# Substitutions in an antibody Fv against YcfA-like

Target, YcfA-like: MDSREVVKRLKADGWRVVDQPGSHLQLKHPIKRGRVTVPHPEKDLKPGTLRSIEKQSGVSMRKT

Starting Fv (heavy chain H: and light chain L:, each numbered sequentially): VH: EVQLVQSGAEVKKPGASVKVSCKASGYTFTSHFMWWVRQAPGQGLEWIGGIDLKSGRMKYRQKFQGRVTMTADTSTSTVYMELSSLRSEDTAVYYCARDNYVEIEDTFYLGMDVWGQGTLVTVSS VL: DVQVTQSPSSLSASVGDRVTITCRSSQSVRDPLGFNSLSWYLHKPGKAPQLLIYEASNRASGVPDRFSGSGSGTDFTLTISSLQPEDFATYYCMQYLYSPFTFGQGTKVEIK

This is the structural model for those sequences.
């Protein structure tokens, strides 16, 4: 899964990109606590990374 | 047509509480955030906080923490804001507003695209 | 909190004038992907605020072409190219990148 698609899904849930140290986007939510870290740009994110993003965000990263 | 319809004006004494309702129609209620914003006489707009209707989680601006409670009833598509321990400086028009976004090539947040008509809350002795 | 400051606080103008309002945030609201989380609202007494511009430069649905937004990072501008009678109102910018969301203090546009 492309990192652009991951960011699109996170933004649809309300996560907002606030920083990018190196090649990793940091996202914050206006209500939810914590942060989500997404490697970007990345053409094909690994399944372990996608599971980590799901845990951080509560947003599904399953292919449709 | 997307609409937010708020409850009517209220007059309260200091120390009382007020509960303002905001009924949504014309869209999927649980897919959006609902924010609350107020305007005191002669002042600008002030964000109070809101509720993520998908998860039911709330966030309040620090100055209102402990005095404000936001709730929702999904069966009636209605959001409530209750403000307690009222003071004269809480006299304001209170608005609910929907957070929205568009998905074209990317996701764009609109901010507050639809607003309720406002509810005047007057706090006086 | 991110402070947002508008300039001017008020102005007087005639129908047909070009009006420019500026908005400055205390820190950048431009994300690393290039999006600016800044919106503009029109507010008349006794009415609900109306969204004009989102993401710094995009007109909301139904907003006339005479309204335009520009800027990036910390400095933003709302321009009304030819002021109409219905445009006499108070205008607010709001940043919505960081919680809490914060409004500018408002700019009142009055008939000259």
């Amino acid at each position: 899964m492309d990192s652009r698609e991951v960011v699109k899904r996170l933004k649809a849930d309300g996560w907002r990109v606030v920083d990018q140290p190196g090649s990793h986007l940091q996202l914050k939510h206006p209500i939810k606590r914590g942060r989500v870290t997404v490697p970007h740009p990345e053409k094909d994110l690994k399944p372990g990374t996608l599971r980590s993003i799901e845990k951080q965000s509560g947003v599904s990263m399953r292919k449709t | 047509e997307v609409q937010l319809v708020q409850s009517g004006a209220e007059v309260k004494k200091p120390g009382a509480s007020v509960k303002v309702s905001c009924k949504a129609s014309g869209y999927t209620f649980t897919s959006h955030f609902m924010w609350w914003v107020r305007q005191a006489p002669g002042q600008g707009l002030e964000w109070i906080g809101g509720i993520d209707l998908k998860s039911g989680r709330m966030k309040y601006r620090q100055k209102f923490q402990g005095r404000v409670t936001m709730t929702a009833d999904t069966s009636t598509s209605t959001v409530y804001m209750e403000l307690s321990s009222l003071r004269s400086e809480d006299t304001a028009v209170y608005y609910c507003a929907r957070d929205n976004y568009v998905e074209i090539e990317d996701t764009f947040y609109l901010g507050m695209d639809v607003w309720g008509q406002g509810t005047l809350v007057t706090v006086s002795s | 909190d991110v402070q947002v400051t508008q300039s001017p606080s008020s102005l007087s103008a005639s129908v047909g004038d070009r009006v420019t309002i500026t908005c400055r945030s205390s820190q950048s609201v431009r994300d690393p992907l290039g999006f600016n989380s800044l919106s503009w609202y029109l507010h008349k007494p006794g009415k609900a605020p109306q969204l004009l511009i989102y993401e710094a430069s995009n007109r909301a649905s139904g907003v006339p072409d005479r309204f335009s937004g520009s800027g990036s990072g910390t400095d933003f501008t709302l321009t009304i190219s030819s002021l109409q009678p219905e445009d006499f109102a108070t205008y607010y910018c709001m940043q919505y990148l960081y919680s809490p969301f914060t409004f500018g203090q408002g700019t009142k546009v009055e008939i000259k």

Every structure and binding change described here is a computational prediction, not a measurement.

## The light-chain loops and their heavy-chain neighbours

Is the L:Phe35Asp design worth synthesizing if the goal is tighter binding?

Result: No, it is predicted to bind worse than the start, which remains the running best. L:Phe35, in CDR-L1, only grazes target Lys11, yet with aspartate there the model finds no reliable binding arrangement. So slight a contact hardly explains the loss; the ring may help support its own loop.

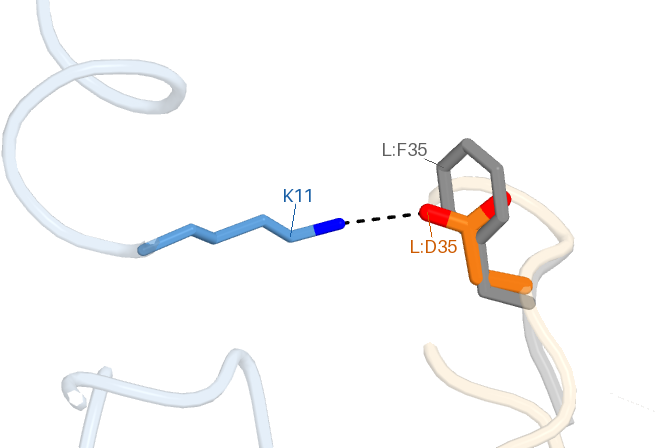
L:Phe35Asp beside target Lys11, with the old side chain gray, the new one orange and the target blue. Here and below, any dashes link polar atoms that lie close in one sampled model; the text counts only contacts that most of the models share.

Does predicted binding go up, go down or stay flat after L:Pro32Arg + L:Leu97Asp?

Result: Down. L:Pro32 in CDR-L1 rests against target Val17, Asp19 and Gln20, and L:Leu97 in CDR-L3 meets target Val18. The new design cannot be placed with confidence. Charged side chains may suit these valines poorly, but neither substitution is tested alone.

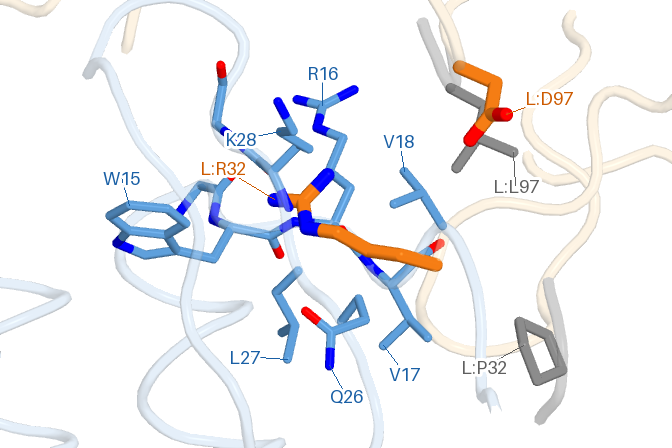
L:Pro32Arg + L:Leu97Asp overlaid on the earlier pose, near target Arg16, Val17 and Val18.

Is H:Phe33Val + L:Tyr96Asn likely to harm binding?

Result: Yes, it is predicted to be harmful. H:Phe33 in CDR-H1 lies against target Gly14, His29, Pro30 and Ile31, while the backbone of L:Tyr96 in CDR-L3 hydrogen-bonds to target Arg16. With both rings gone, no dependable complex emerges. Either smaller side chain could leave a gap or loosen its loop.

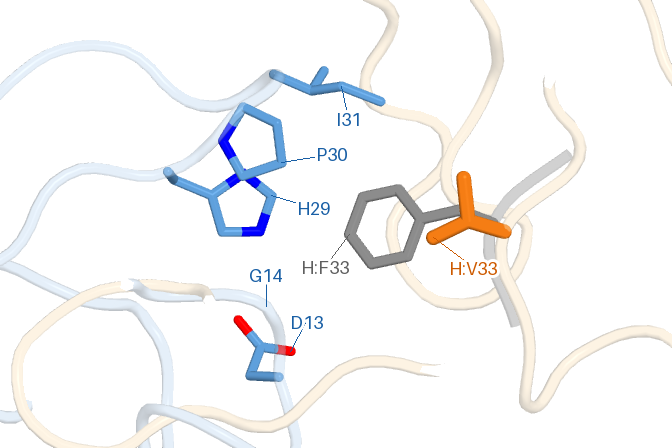
H:Phe33Val overlaid on the earlier pose, near target Gly14, His29, Pro30 and Ile31.

Is H:Asp52Ser + L:Pro32Glu predicted to bind the target more strongly?

Result: No, it is predicted to bind more weakly. H:Asp52 in CDR-H2 only brushes target His29, Ile31 and Lys32, whereas L:Pro32 sits against the target strand. Glutamate might repel target Asp19 or leave the loop less rigid than proline does, but the new pose is uncertain and the serine may also matter.

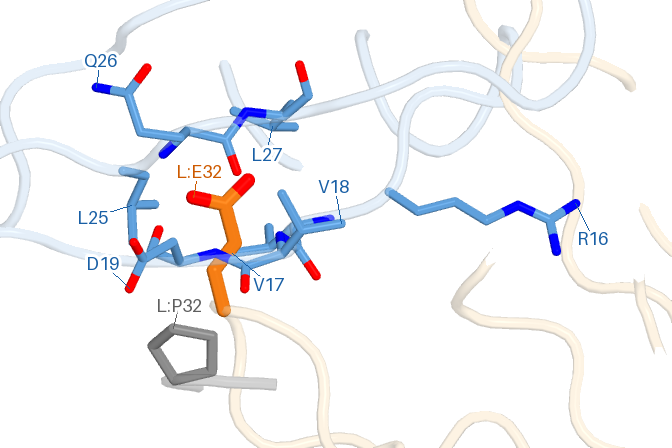
L:Pro32Glu overlaid on the earlier pose, near target Val17, Val18 and Asp19.

For tighter binding, is H:Phe33Leu + L:Pro32Asn worth making?

Result: No, it is expected to bind worse. It gives up both the ring beside target Pro30 and Ile31 and the proline beside target Val17, and its contacts cannot be modelled reliably. Arginine, glutamate and asparagine at L:32 all appear in poorer designs, suggesting that proline matters, although each comes with a second substitution.

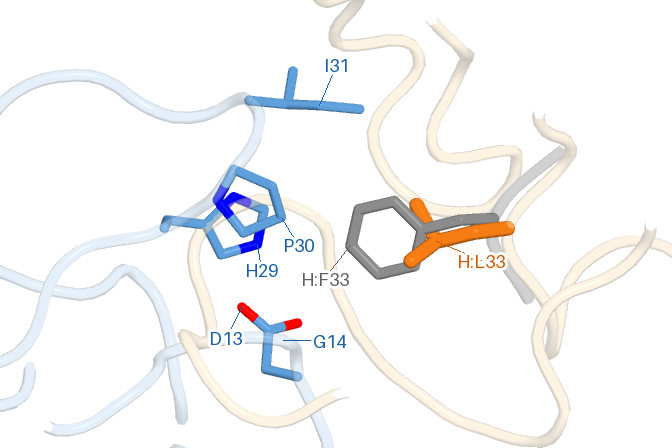
H:Phe33Leu overlaid on the earlier pose, near target Gly14, His29, Pro30 and Ile31.

## The heavy chain around target Gly14 and Ile31

Up, down or flat: where does predicted binding go after H:Arg57Ile?

Result: Flat, so the start stays the running best. H:Arg57 in CDR-H2 skims target Ile31 and Lys32, and isoleucine settles against that Ile31. Trading the positive charge for this hydrophobic contact apparently brings no net benefit.

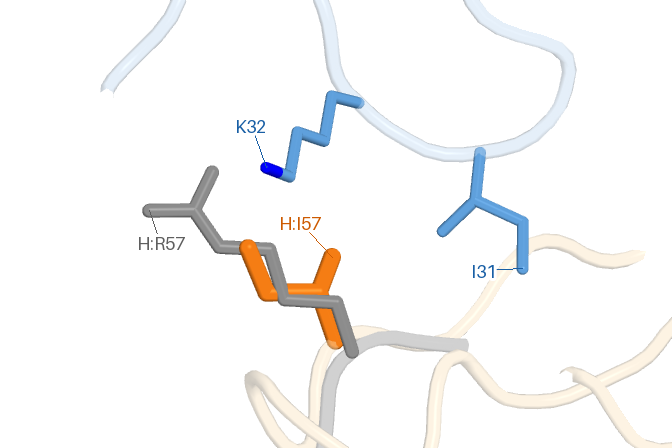
H:Arg57Ile beside target Ile31 and Lys32.

Is binding likely to suffer from H:Tyr109Asp + L:Asp31Asn?

Result: Yes, the model predicts harm. H:Tyr109 in CDR-H3 lies against target Lys11, Gly14 and Arg16 and hydrogen-bonds to the target backbone at Lys11, Gly14 and Trp15. L:Asp31 in CDR-L1 touches target Val17. The new design has no trustworthy pose. Losing the large ring is a plausible cause, though the light-chain substitution may contribute.

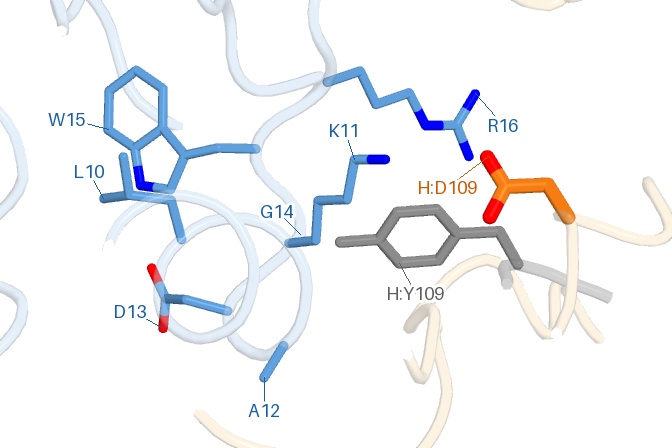
H:Tyr109Asp among target Lys11, Gly14, Trp15 and Arg16.

Does the model expect H:Phe33Gln to bind more strongly?

Result: Yes, predicted binding is far stronger, and this design becomes the running best. Of phenylalanine's contacts with target Gly14, His29, Pro30 and Ile31, glutamine keeps Ile31, and it adds a hydrogen bond to the backbone of target Asp13. H:Asp52 now rests on target Ile31, and L:Leu97 moves from target Val18 to Arg16.

The position seems to reward an amide that can reach the target backbone. Phenylalanine cannot make that bond, nor can the valine and leucine tried in pairs.

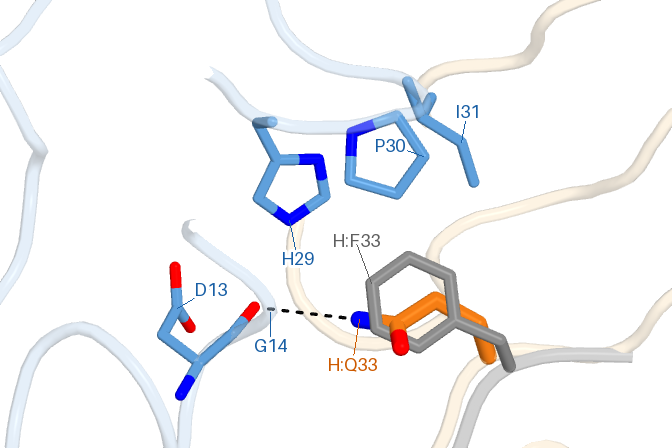
H:Phe33Gln among target Asp13, Gly14, His29, Pro30 and Ile31.

Is adding H:Arg57Glu + L:Ser37Glu worth a synthesis if tighter binding is the aim?

Result: Yes, predicted binding improves, and both join H:Phe33Gln in the running best. H:Glu57 lies against target Lys32, which arginine only skimmed. In CDR-L1, L:Ser37 has no lasting contact, while glutamate just reaches target Lys11. CDR-H3 gains hydrogen bonds to target Lys8 through H:Ile104 and H:Thr107, and L:Asp31 leaves target Val17.

Acids near lysines suggest better charge matching, which would fit the flat result with uncharged H:Ile57. Neither glutamate forms a modelled salt bridge, however, and the credit cannot be divided.

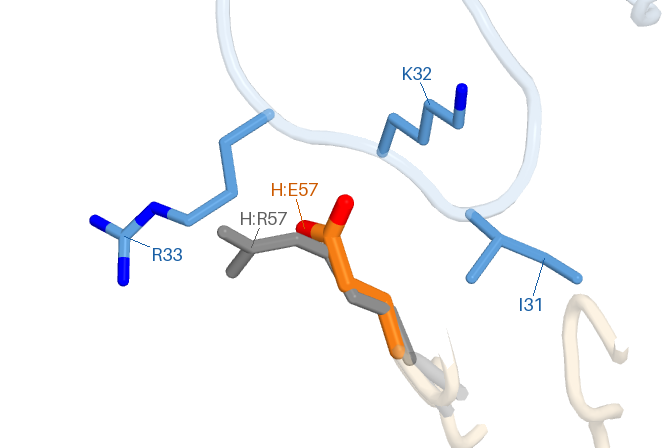
H:Arg57Glu beside target Ile31, Lys32 and Arg33.

After H:Asp52Leu + L:Tyr98Phe, is computed binding up, down or flat?

Result: Down. Leucine keeps aspartate's contact with target Ile31 and adds Lys32, while either ring at L:98 in CDR-L3 meets target Val18. Elsewhere, H:Asp99 loses its salt bridge to target Arg16, H:Glu57 leaves target Lys32, and H:Glu103 leaves target Lys8. These losses between opposite charges may outweigh the added packing.

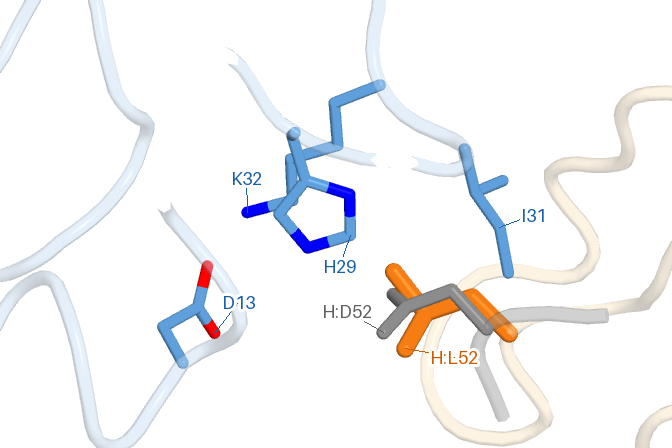
H:Asp52Leu near target Asp13, His29, Ile31 and Lys32.

## The target helix, CDR-H3 and the adjoining loops

Would H:Thr107Asp be expected to harm binding?

Result: Yes, it is predicted to be harmful. H:Thr107 in CDR-H3 hydrogen-bonds to the backbone of target Lys8, and it both touches target Lys11 and bonds to it through its own backbone. Aspartate holds no stable contact, although target Lys11 picks up H:Tyr101 and a salt bridge with L:Asp31. A close fit to the helix seems to matter more here than a charge opposite to its lysines.

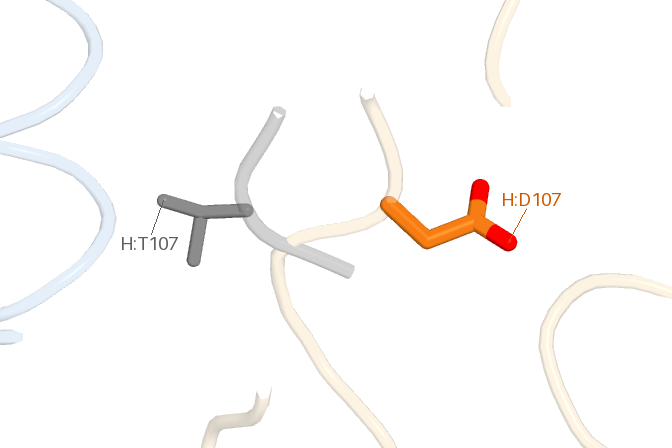
H:Thr107Asp with the old binder overlaid on the new pose and no target residue near enough to draw.

Is H:Leu53Pro predicted to strengthen binding?

Result: No, computed binding is comparable, and the running best is unchanged. Neither residue at this CDR-H2 position engages the target consistently. Neighbouring H:Asp52 gains a salt bridge with target Lys32, so a new contact need not mean a better design.

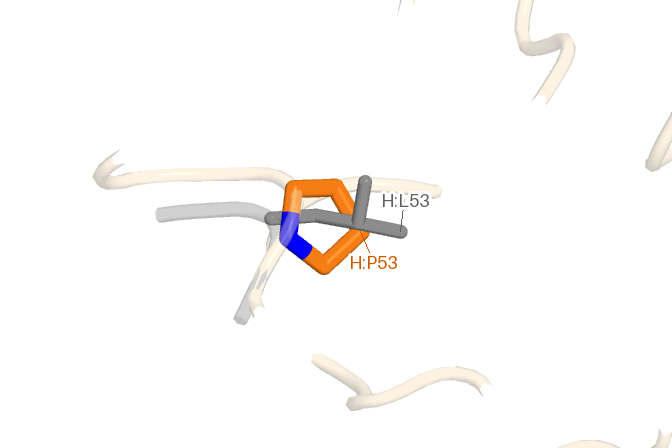
H:Leu53Pro, with no target residue close enough to appear.

Does H:Trp35Pro + H:Ile104Leu merit synthesis for tighter binding?

Result: No, it is modelled to bind worse. H:Trp35 in CDR-H1 covers target Pro30 and Ile31, and the backbone of H:Ile104 bonds to target Lys8. Neither replacement stays in touch with the target. The H:Asp99 bridge to target Arg16 also goes, as does the hold of H:Tyr109 on target Lys11. New contacts with target Gly14, Lys32 and Arg33 apparently do not compensate. Proline removes a broad ring and may distort the backbone, but its effect is not isolated.

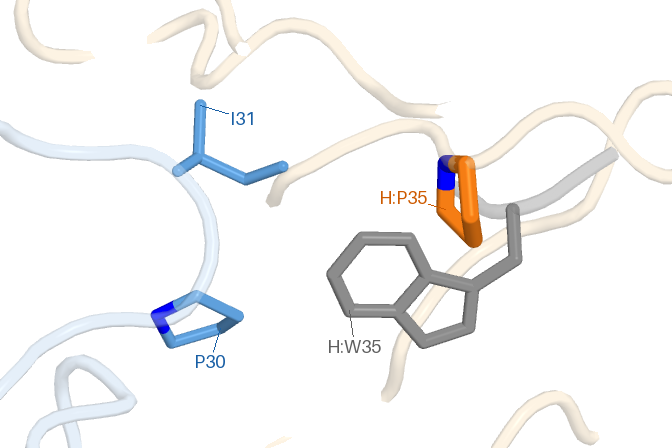
H:Trp35Pro beside target Pro30 and Ile31.

Up, down or flat: what is predicted for binding after H:Asp52Thr + H:Thr107Met?

Result: Flat, and neither is carried forward. H:Thr52 keeps target Ile31 and adds Lys32. H:Met107 spreads across target Lys8, Lys11 and Ala12, retaining the backbone bond to Lys11. Target Lys8 loses its hydrogen bonds with H:107 and H:Ile104 but gains a salt bridge with H:Glu103. The gains and losses may cancel.

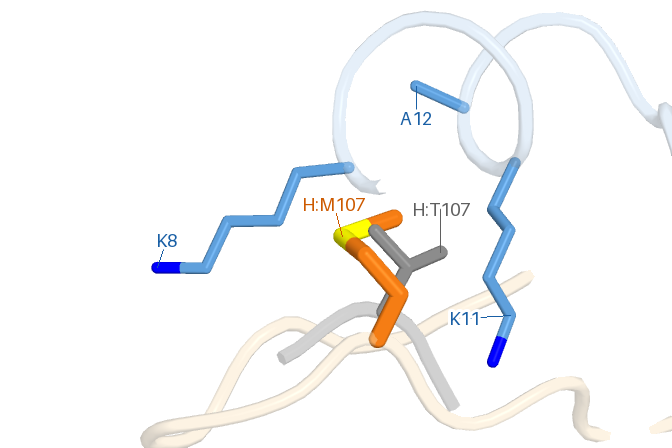
H:Thr107Met beside target Lys8, Lys11 and Ala12.

Is H:Phe108Val + H:Tyr109Phe likely to be harmful to binding?

Result: No, it is predicted to be beneficial, and both enter the running best. H:108 makes no sustained target contact before or after. H:Phe109 keeps the ring against target Lys11, Gly14 and Arg16 but loses tyrosine's hydrogen bonds to the target backbone at Lys11 and Trp15. H:Thr107 gains packing against target Lys8.

Set beside the earlier aspartate design, this suggests that the ring at H:109 matters more than its hydroxyl. The contacts do not clearly explain the gain, and either substitution could be responsible.

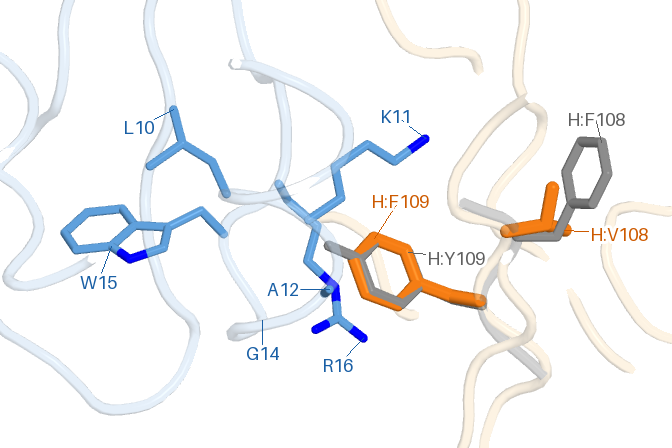
H:Phe108Val + H:Tyr109Phe with target Lys11, Gly14, Trp15 and Arg16.

Is H:Tyr101Leu + L:Asp31Asn predicted to bind more strongly?

Result: No, predicted binding is far weaker. H:Tyr101 in CDR-H3 rests on target Ala12, and leucine reaches Asp13 and Gly14 as well. L:Asp31, back against target Val17 in the running best, gives way to an asparagine that scarcely meets it. Bonds appear to target His29, Arg33 and Lys8, but H:Asp99 loses target Arg16 and H:Thr107 loses target Lys8. The lost contacts may matter more than the new ones, though neither substitution can be blamed alone.

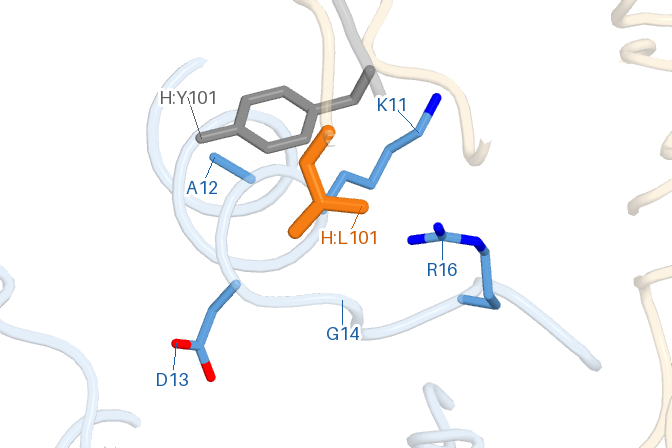
H:Tyr101Leu near target Ala12, Asp13, Gly14 and Arg16.

## The whole interface

The best design overall carries H:Phe33Gln + H:Arg57Glu + H:Phe108Val + H:Tyr109Phe + L:Ser37Glu. It is predicted to bind far better than the start, through a confidently modelled interface.

Final sequence: VH: EVQLVQSGAEVKKPGASVKVSCKASGYTFTSHQMWWVRQAPGQGLEWIGGIDLKSGEMKYRQKFQGRVTMTADTSTSTVYMELSSLRSEDTAVYYCARDNYVEIEDTVFLGMDVWGQGTLVTVSS VL: DVQVTQSPSSLSASVGDRVTITCRSSQSVRDPLGFNELSWYLHKPGKAPQLLIYEASNRASGVPDRFSGSGSGTDFTLTISSLQPEDFATYYCMQYLYSPFTFGQGTKVEIK

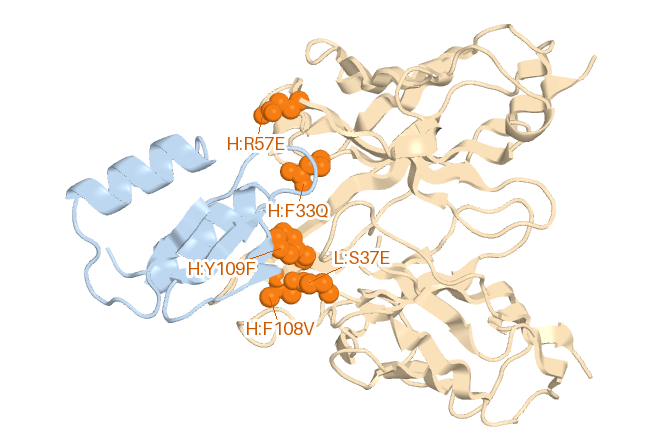
The final complex, with the target pale blue, the binder pale orange and side chains that differ from the start as orange spheres.

Around target Asp13 and the target loop from His29 to Lys32, the predictions favor glutamine at H:33, the only gain traced to a single substitution. It bonds to the target backbone, while H:Trp35, H:Asp52, H:Lys59, L:Ser99 and L:Phe101 surround target Pro30 and Ile31. Glutamates at H:57 and L:37, near target lysines, are favored as a pair.

Along the target helix, the predictions favor an uncharged residue such as threonine at H:107, tyrosine at H:101 and an aromatic ring at H:109, best as phenylalanine together with H:Val108. Along the target strand, they favor keeping L:Pro32 against Val17 through Gln20 and the acidic H:Asp99 paired with Arg16. Each design seen to lose that salt bridge fares worse.

The predictions argue against aspartate at L:35 or H:107, even with a target lysine nearby. With less certainty, because these substitutions come in pairs, they also discourage replacing L:Pro32 or L:Asp31 and removing the rings at H:35, H:101 or H:109.